# Designing a nanobody against a sorbose phosphotransferase subunit

The target was the IIB component of a bacterial sorbose-specific phosphotransferase: MTLVRIDNRLIHGQIIETWLPYTGAKNVVVANDELAHDILQQEIMSLAIPQAVKSSFVTVEEVPAIMSRLFSAPGDHDSIILFSSCADARRAFDSGFDFHVLNIGNVHYSPGKRQVSPSVALSDEDETCLRHLNRKGVELDFRCVPNDPVQVRF

The starting nanobody was: QVQLQESGGGLVQPGGSLRLSCAASGRAFSDSSMSWFRQAPGKEREFVATAFRYVDLVFYADSVQGRFTVSRDNAKNTVYLQMNSLKPEDTAVYYCAIRGKRFNRRPPGYWGQGTQVTVSS

Predicted starting complex, target first:
């Protein structure tokens, strides 16, 4: 299972303790242009990631190529891909990263945003971004943490 | 399996109102968005609105913005479409749909059977 998630904090304990076991992910990809060039911050964030999980810190522009390589490789390629903003997720999608579900898990309130759930506050720009992705066929998922999974069997 | 049942369609005069319901059954329903689409005779199916579970966010098509309102009853797994200020061009079969959530592939679509709305003098 591959999770594509917006989380302003990127990697933190809630993701490691809930989403990582839920997805069975063997790869964590953190897509953030500033963090991709900040080796110290990458080392700090990596301390929270289990040794059995491969981590990558990449620019948003690199995401389509990296994910294409991961999906083409044999073996375990279940992944969590993290963006810090709706805009970054849209930029990756429009650049060729094809995903079908976007989890909007943690987007902090600031003045001018509207709270739409306990963990998500959206600006007008955020809503425009999410509408764009939704019109392109991306389903939006507003869970902060996993609930009991419901699987549709066909 | 997921089953969707629309109701509330009918014949109404221009300027009138109708309320459509879409009840979902089956275990696949809990976190999926629910959408309304419509199809007039000889035309392609057109998006009307999408509501998301557990968030205060609804997307509307430009053609219905301000006239149609979506609400949800999460306890009943039911979505409503309140249609006000109806026009003859709103005449169509209205469908509700669920996309489903599978993180590794395009969500499959589930569609109801549809309910006819006719706006005519």
């Amino acid at each position: 299972m591959t999770l594509v998630r917006i989380d302003n904090r990127l990697i933190h304990g809630q993701i490691i303790e809930t989403w990582l076991p839920y997805t069975g992910a063997k790869n964590v990809v953190v897509a953030n242009d500033e963090l991709a060039h900040d080796i110290l911050q990458q080392e700090i964030m990596s301390l929270a990631i289990p040794q059995a999980v491969k981590s990558s810190f990449v620019t948003v522009e690199e995401v389509p190529a990296i994910m294409s390589r991961l999906f083409s490789a044999p073996g375990d390629h279940d992944s969590i891909i993290l963006f810090s903003s709706c805009a970054d997720a849209r930029r990756a999608f429009d650049s060729g990263f094809d995903f079908h579900v976007l989890n909007i898990g943690n987007v902090h309130y600031s003045p001018g945003k509207r709270q739409v759930s306990p963990s998500v506050a959206l600006s007008d720009e955020d809503e425009t971004c999410l509408r764009h992705l939704n019109r392109k066929g991306v389903e939006l998922d507003f869970r902060c943490v996993p609930n009991d999974p419901v699987q549709v069997r066909f | 399996q997921v089953q969707l049942q629309e109701s509330g369609g009918g014949l109404v005069q221009p300027g009138g109102s109708l309320r459509l319901s879409c009840a979902a059954s089956g275990r696949a329903f809990s976190d999926s968005s629910m959408s309304w689409f419509r199809q007039a005779p000889g035309k392609e199916r057109e998006f009307v609105a999408t509501a998301f579970r557990y968030v205060d966010l609804v997307f509307y098509a430009d053609s219905v913005q301000g006239r149609f309102t979506v609400s949800r009853d999460n306890a009943k797994n039911t979505v409503y479409l309140q249609m006000n200020s109806l026009k003859p061009e709103d005449t169509a079969v209205y469908y509700c749909a669920i996309r489903g959530k599978r993180f590794n592939r395009r969500p499959p679509g589930y569609w109801g059977q549809g309910t006819q709305v006719t706006v005519s003098s």

The site combined exposed hydrophobic side chains on the target (L130, L140, F142) with charged ones (R114, E139, D141), and extended to its N terminus. The binder's CDR2 covered the hydrophobic patch, CDR1 touched the strand carrying E139, and CDR3 reached the N terminus. Numbering is sequential along each chain, not by an antibody scheme.

All structures and outcomes here are a model's predictions, plausible but untested by experiment. Each variant was built on the running best and compared with it.

## The hydrophobic patch and its surroundings

The first variant changed S to F at position 30, F to W at position 59 and F to D at position 103. S30 had no lasting contact, F59 lay against the target's L130, R131, N134 and L140, and F103 covered its M1, T2, L3 and V101. The variant underperformed in silico and could not be placed reliably. Disturbing two aromatic contacts at once may have been the cause.

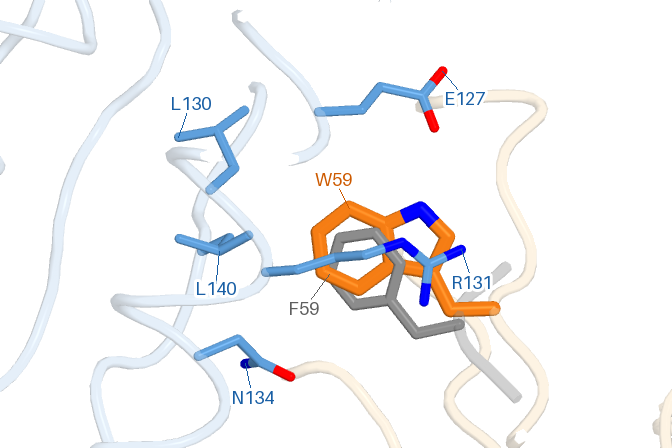
F to W at position 59 near the target's L130, R131, N134 and L140, with the old side chain gray, the new one orange and target residues blue. The close-ups each come from a single predicted structure, whose polar contacts are dashed; the text counts only contacts that most of the models share.

Next came S to L at position 33, F to W at position 103 and R to K at position 105. S33 had hydrogen-bonded to the target's E139, F103 had covered the N-terminal patch, and R105 had grazed H100. Predicted affinity fell sharply, leaving the binding geometry uncertain. Leucine cannot replace serine's side-chain hydrogen bond, though any of the three could have contributed.

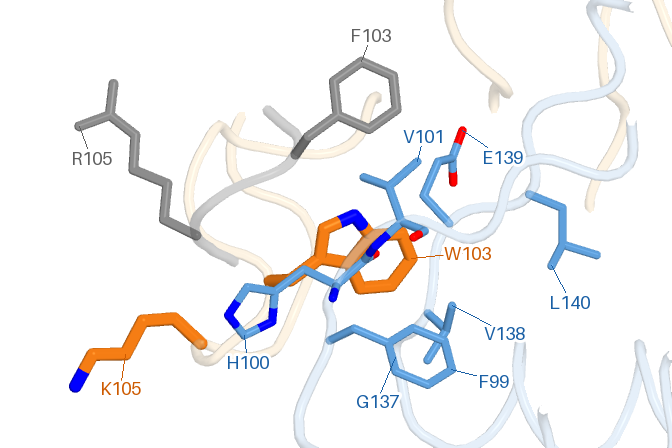
F to W at position 103 and R to K at position 105, overlaid on the earlier pose near the target's H100, V101 and E139.

A single substitution, F to T at position 59, replaced the ring beside the target's L130 and L140. This was a large predicted loss, with no dependable placement. A short, partly polar threonine probably could not cover those leucines.

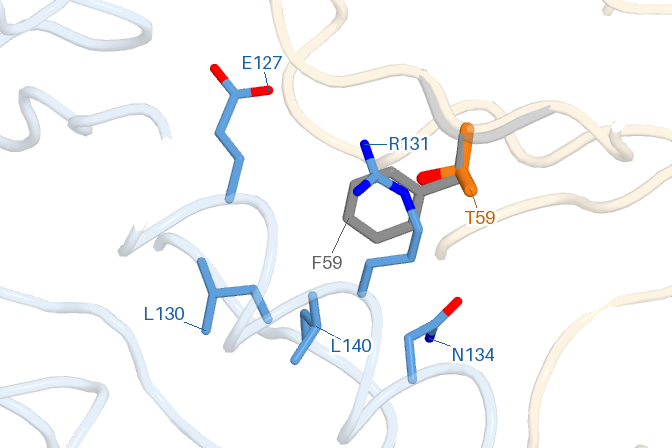
F to T at position 59, overlaid on the earlier pose with the target's L130, R131, N134 and L140.

L to F at position 57 was paired with F to Y at position 59. L57 had rested against the target's L122, E127 and F142, alongside F59 on the leucine patch. The pair badly underperformed in silico, and its position on the target was unresolved. Both substitutions add bulk, so a snug surface may have become crowded.

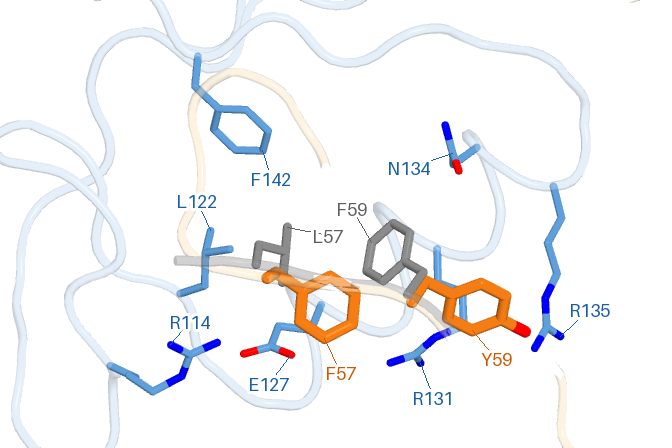
L to F at position 57 and F to Y at position 59, overlaid on the earlier pose near the target's L122, E127, N134 and F142.

R to I at position 99 removed a CDR3 side chain that touched the target's G137 and hydrogen-bonded to its backbone. It was predicted to diminish binding greatly, and no convincing complex emerged. Isoleucine lacks the reach, donors and positive charge that probably suited arginine to this spot near the acidic E139.

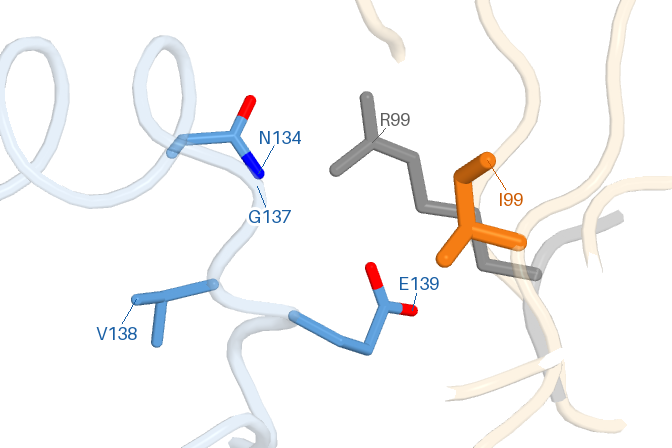
R to I at position 99, with the target's N134, G137, V138 and E139.

The following variant combined L to M at position 57, R to L at position 106 and Y to V at position 110. L57 had contacted the target's L122, E127 and F142, and R106 its H100, while Y110 had no regular partner. Predicted affinity fell steeply. Without a trustworthy model of the complex, the cause remained unclear.

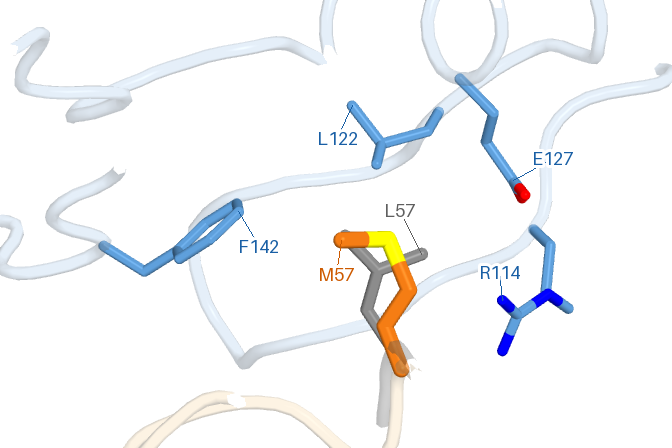
L to M at position 57, overlaid on the earlier pose beside the target's R114, L122, E127 and F142.

F to Y at position 52 came with R to Y at position 102. F52 had leaned on the target's L140 and F142, whereas R102 only brushed V101. A large predicted loss followed, with no settled binding mode. A hydroxyl pressed into a hydrophobic patch could be costly, but that substitution was not tested alone.

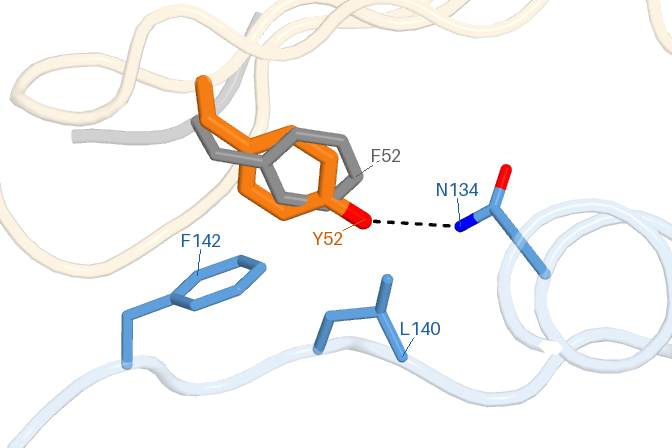
F to Y at position 52, with the target's N134, L140 and F142.

F to K at position 59 again replaced the ring lying across the target's L130, R131, N134 and L140. The variant underperformed in silico by a wide margin and could not be positioned with confidence. Like threonine, lysine lacks a broad nonpolar face, and its charge would probably sit uneasily near R131.

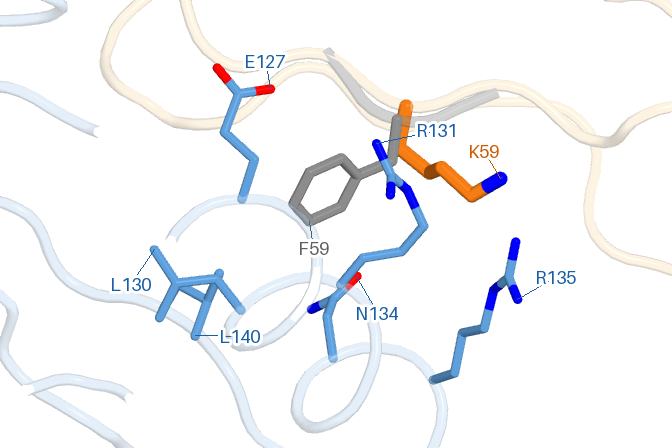
F to K at position 59, overlaid on the earlier pose among the target's L130, R131, R135 and L140.

## The E139 strand and the N terminus

S to N at position 33 was combined with R to G at position 105. S33 had hydrogen-bonded to the target's E139, and R105 had skimmed H100. Predicted affinity rose, and this became the running best.

N33 still hydrogen-bonded to E139, lay against it and also bonded to the backbone of L140, while G105 remained marginal. Elsewhere, the binder's Y54 met the target's F142 and R143, and V55 met V116, though some CDR3 contacts lapsed, including R99's bond to G137. Asparagine's longer polar reach is a plausible explanation, but glycine may have helped.

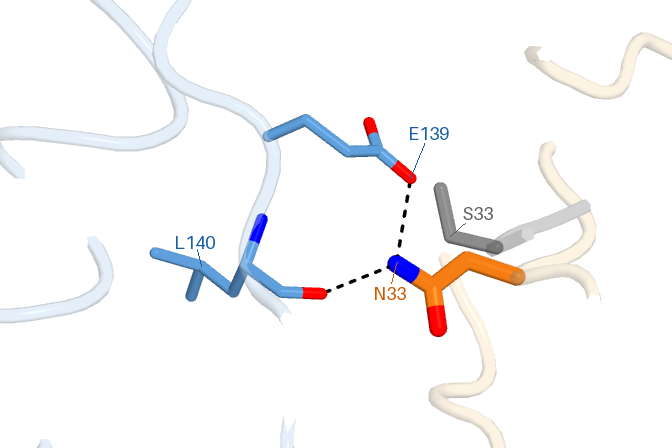
S to N at position 33, beside the target's E139 and L140.

Then came D to T at position 31 and N to G at position 104. D31 had no persistent contact, while N104 touched the target's M1 and hydrogen-bonded to the backbone of T2. Predicted affinity was essentially unchanged, and neither substitution was kept. T31 found no partner and G104 only grazed T2, suggesting that the asparagine's contacts were worth little.

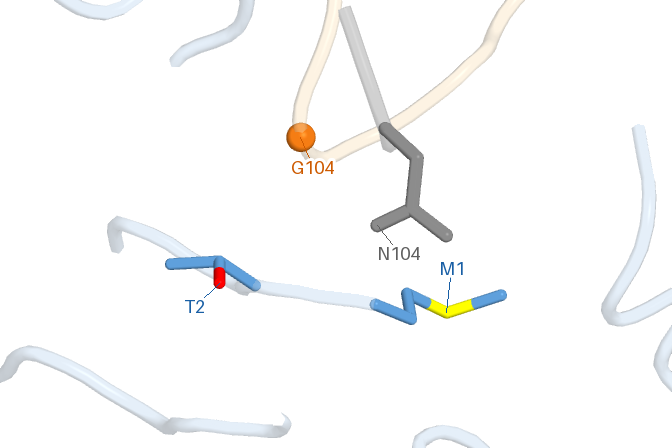
N to G at position 104, near the target's M1 and T2.

Three substitutions followed together: Y to G at position 54, K to P at position 101 and F to P at position 103. Y54 had touched the target's F142 and R143, K101 had lain against the like-charged R143, and F103 had contacted M1, L3, V101 and R143. The combination was predicted to boost binding and became the running best.

G54 lightly touched V116, S117 and Q151, P101 rested on D141, and P103 on M1. The binder's R53 gained a hydrogen bond to the backbone of the target's D148. Relieving charge repulsion and stiffening CDR3 with prolines may have outweighed the lost aromatic contacts, though the effects could not be separated.

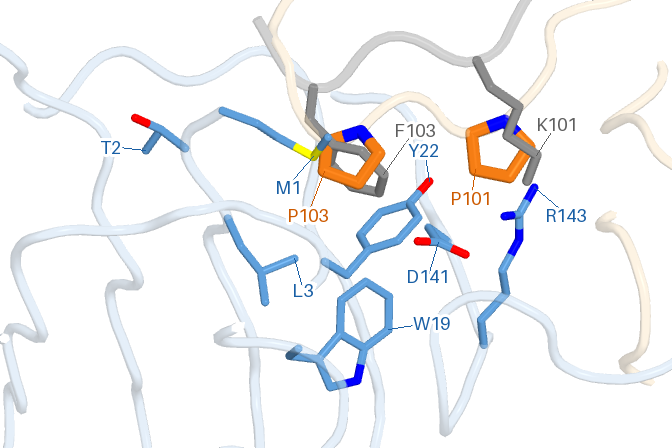
K to P at position 101 and F to P at position 103, with the target's M1, L3, D141 and R143.

The next variant made G to D at position 100 and P to I at position 101. G100 had no stable contact, and P101 sat against the target's D141. It outperformed the running best in silico and replaced it. I101 touched the same aspartate and D100 had no steady partner, so the contacts did not explain the gain.

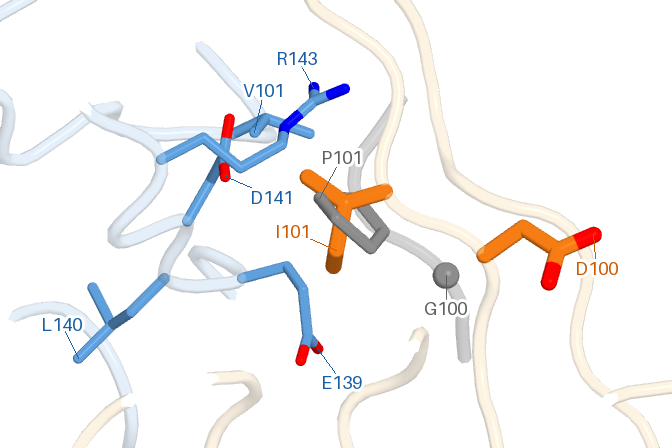
G to D at position 100 and P to I at position 101, near the target's E139, D141 and R143.

## CDR2 around V116 and F142

V to T at position 55 was joined by N to A at position 104. V55 had nestled against the target's V116 and F142, and N104 against M1. The result was a predicted loss.

T55 kept both neighbors and hydrogen-bonded to the V116 backbone, while A104 scarcely reached M1. However, the binder's D56 lost its backbone hydrogen bonds with the target's R114 and V116, and P103 lost contact with L3. Threonine may have disrupted the backbone pairing next door, although alanine's role was not isolated.

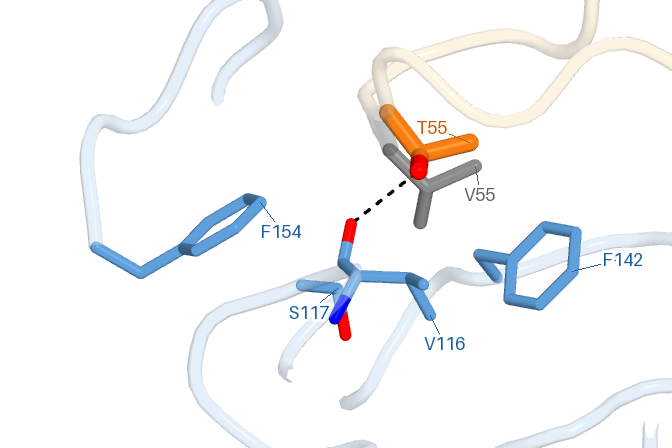
V to T at position 55, with the target's V116, S117 and F142.

Another variant changed F to Y at position 52, R to M at position 53 and F to E at position 59. F52 had contacted the target's N134, L140 and F142, R53 its R143, V150 and D148 backbone, and F59 the leucine patch. Predicted affinity fell heavily, and no reliable arrangement was found. Making both phenylalanine sites more polar probably hurt, and methionine could not supply arginine's hydrogen bond.

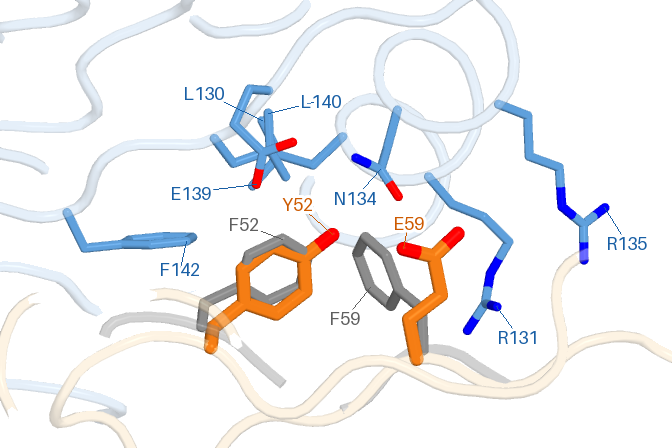
F to Y at position 52 and F to E at position 59, overlaid on the earlier pose with the target's L130, N134, L140 and F142.

## CDR3 along D141, M1 and H100

I to P at position 101 restored the earlier residue where isoleucine had touched the target's D141. This gave a predicted gain and a new running best. P101 made the same contact, so its advantage may lie in loop shape.

The design now differed from the earlier proline-bearing running best only by D100, which isolated that aspartate as favorable. Here it formed a salt bridge with the target's R143, a likely reason.

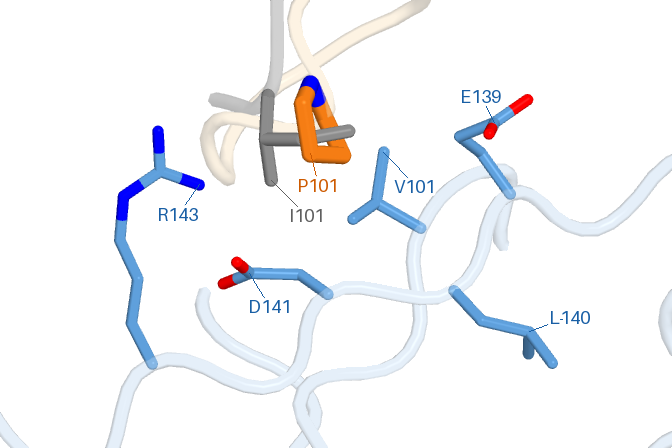
I to P at position 101, near the target's L140, D141 and R143.

N to G at position 104 was then tried alone, removing a side chain that touched the target's M1. Predicted affinity held level, and asparagine stayed. G104 made a backbone-to-backbone hydrogen bond with T2, perhaps offsetting the lost contact.

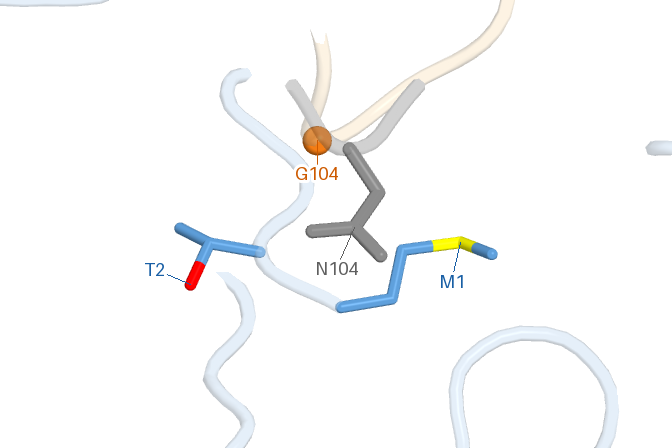
N to G at position 104, beside the target's M1 and T2.

R to S at position 106 shortened a side chain that lay against the target's H100. The variant performed about equally in silico and was not adopted. S106 had no lasting partner. Other contacts shifted: the binder's D31 gained a backbone hydrogen bond to the target's R143, for example, while R99 lost its salt bridge with E139. The H100 contact appeared dispensable.

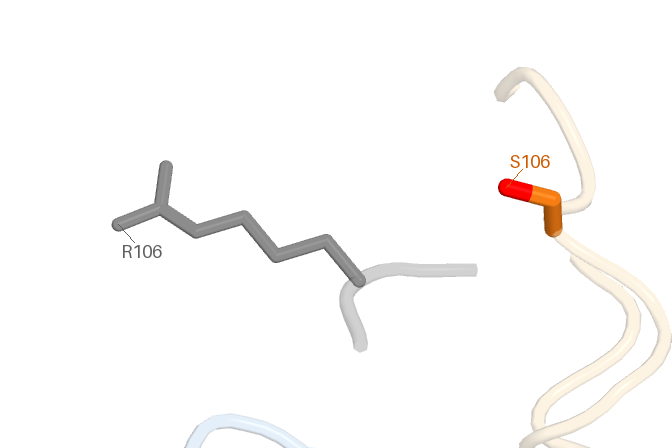
R to S at position 106, with the old binder overlaid on the new pose and no target residue close enough to draw.

## What this target wants

The best design overall carried N33, G54, D100, P101, P103 and G105. It far outperformed the start in silico, with a confidently modelled interface.

Its sequence was: QVQLQESGGGLVQPGGSLRLSCAASGRAFSDSNMSWFRQAPGKEREFVATAFRGVDLVFYADSVQGRFTVSRDNAKNTVYLQMNSLKPEDTAVYYCAIRDPRPNGRPPGYWGQGTQVTVSS

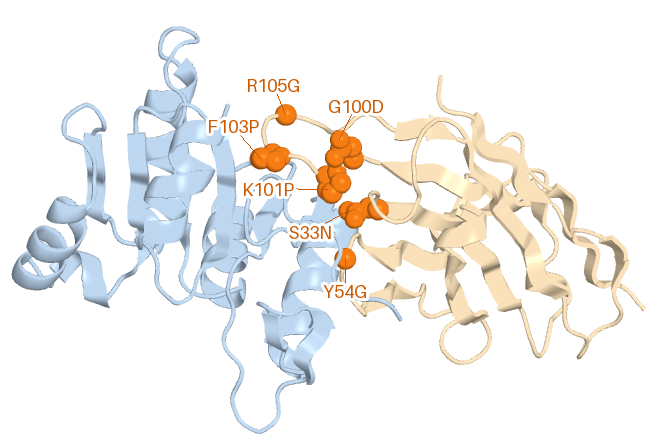
The final complex, with the target pale blue, the binder pale orange and side chains that differ from the start as orange spheres.

The predictions favor a hydrophobic CDR2 face, with F52, V55, L57 and F59 covering the target's V116, L130, L140 and F142. Evidence was strongest at position 59, where every variant lacking phenylalanine lost predicted affinity, including two single substitutions.

Around that face, they favor polar partners: N33 and R99 at the target's E139, D56 pairing with R114 and V116, R53 reaching the D148 backbone, and D100 opposite R143. Proline was preferred to isoleucine at position 101, while G54, P103 and G105 were supported only in combinations. Positions 104 and 106 tolerated smaller residues without benefit.

The predictions argue against small or charged residues at position 59 and isoleucine at position 99 and, more tentatively, against extra bulk or hydroxyl groups on the hydrophobic face.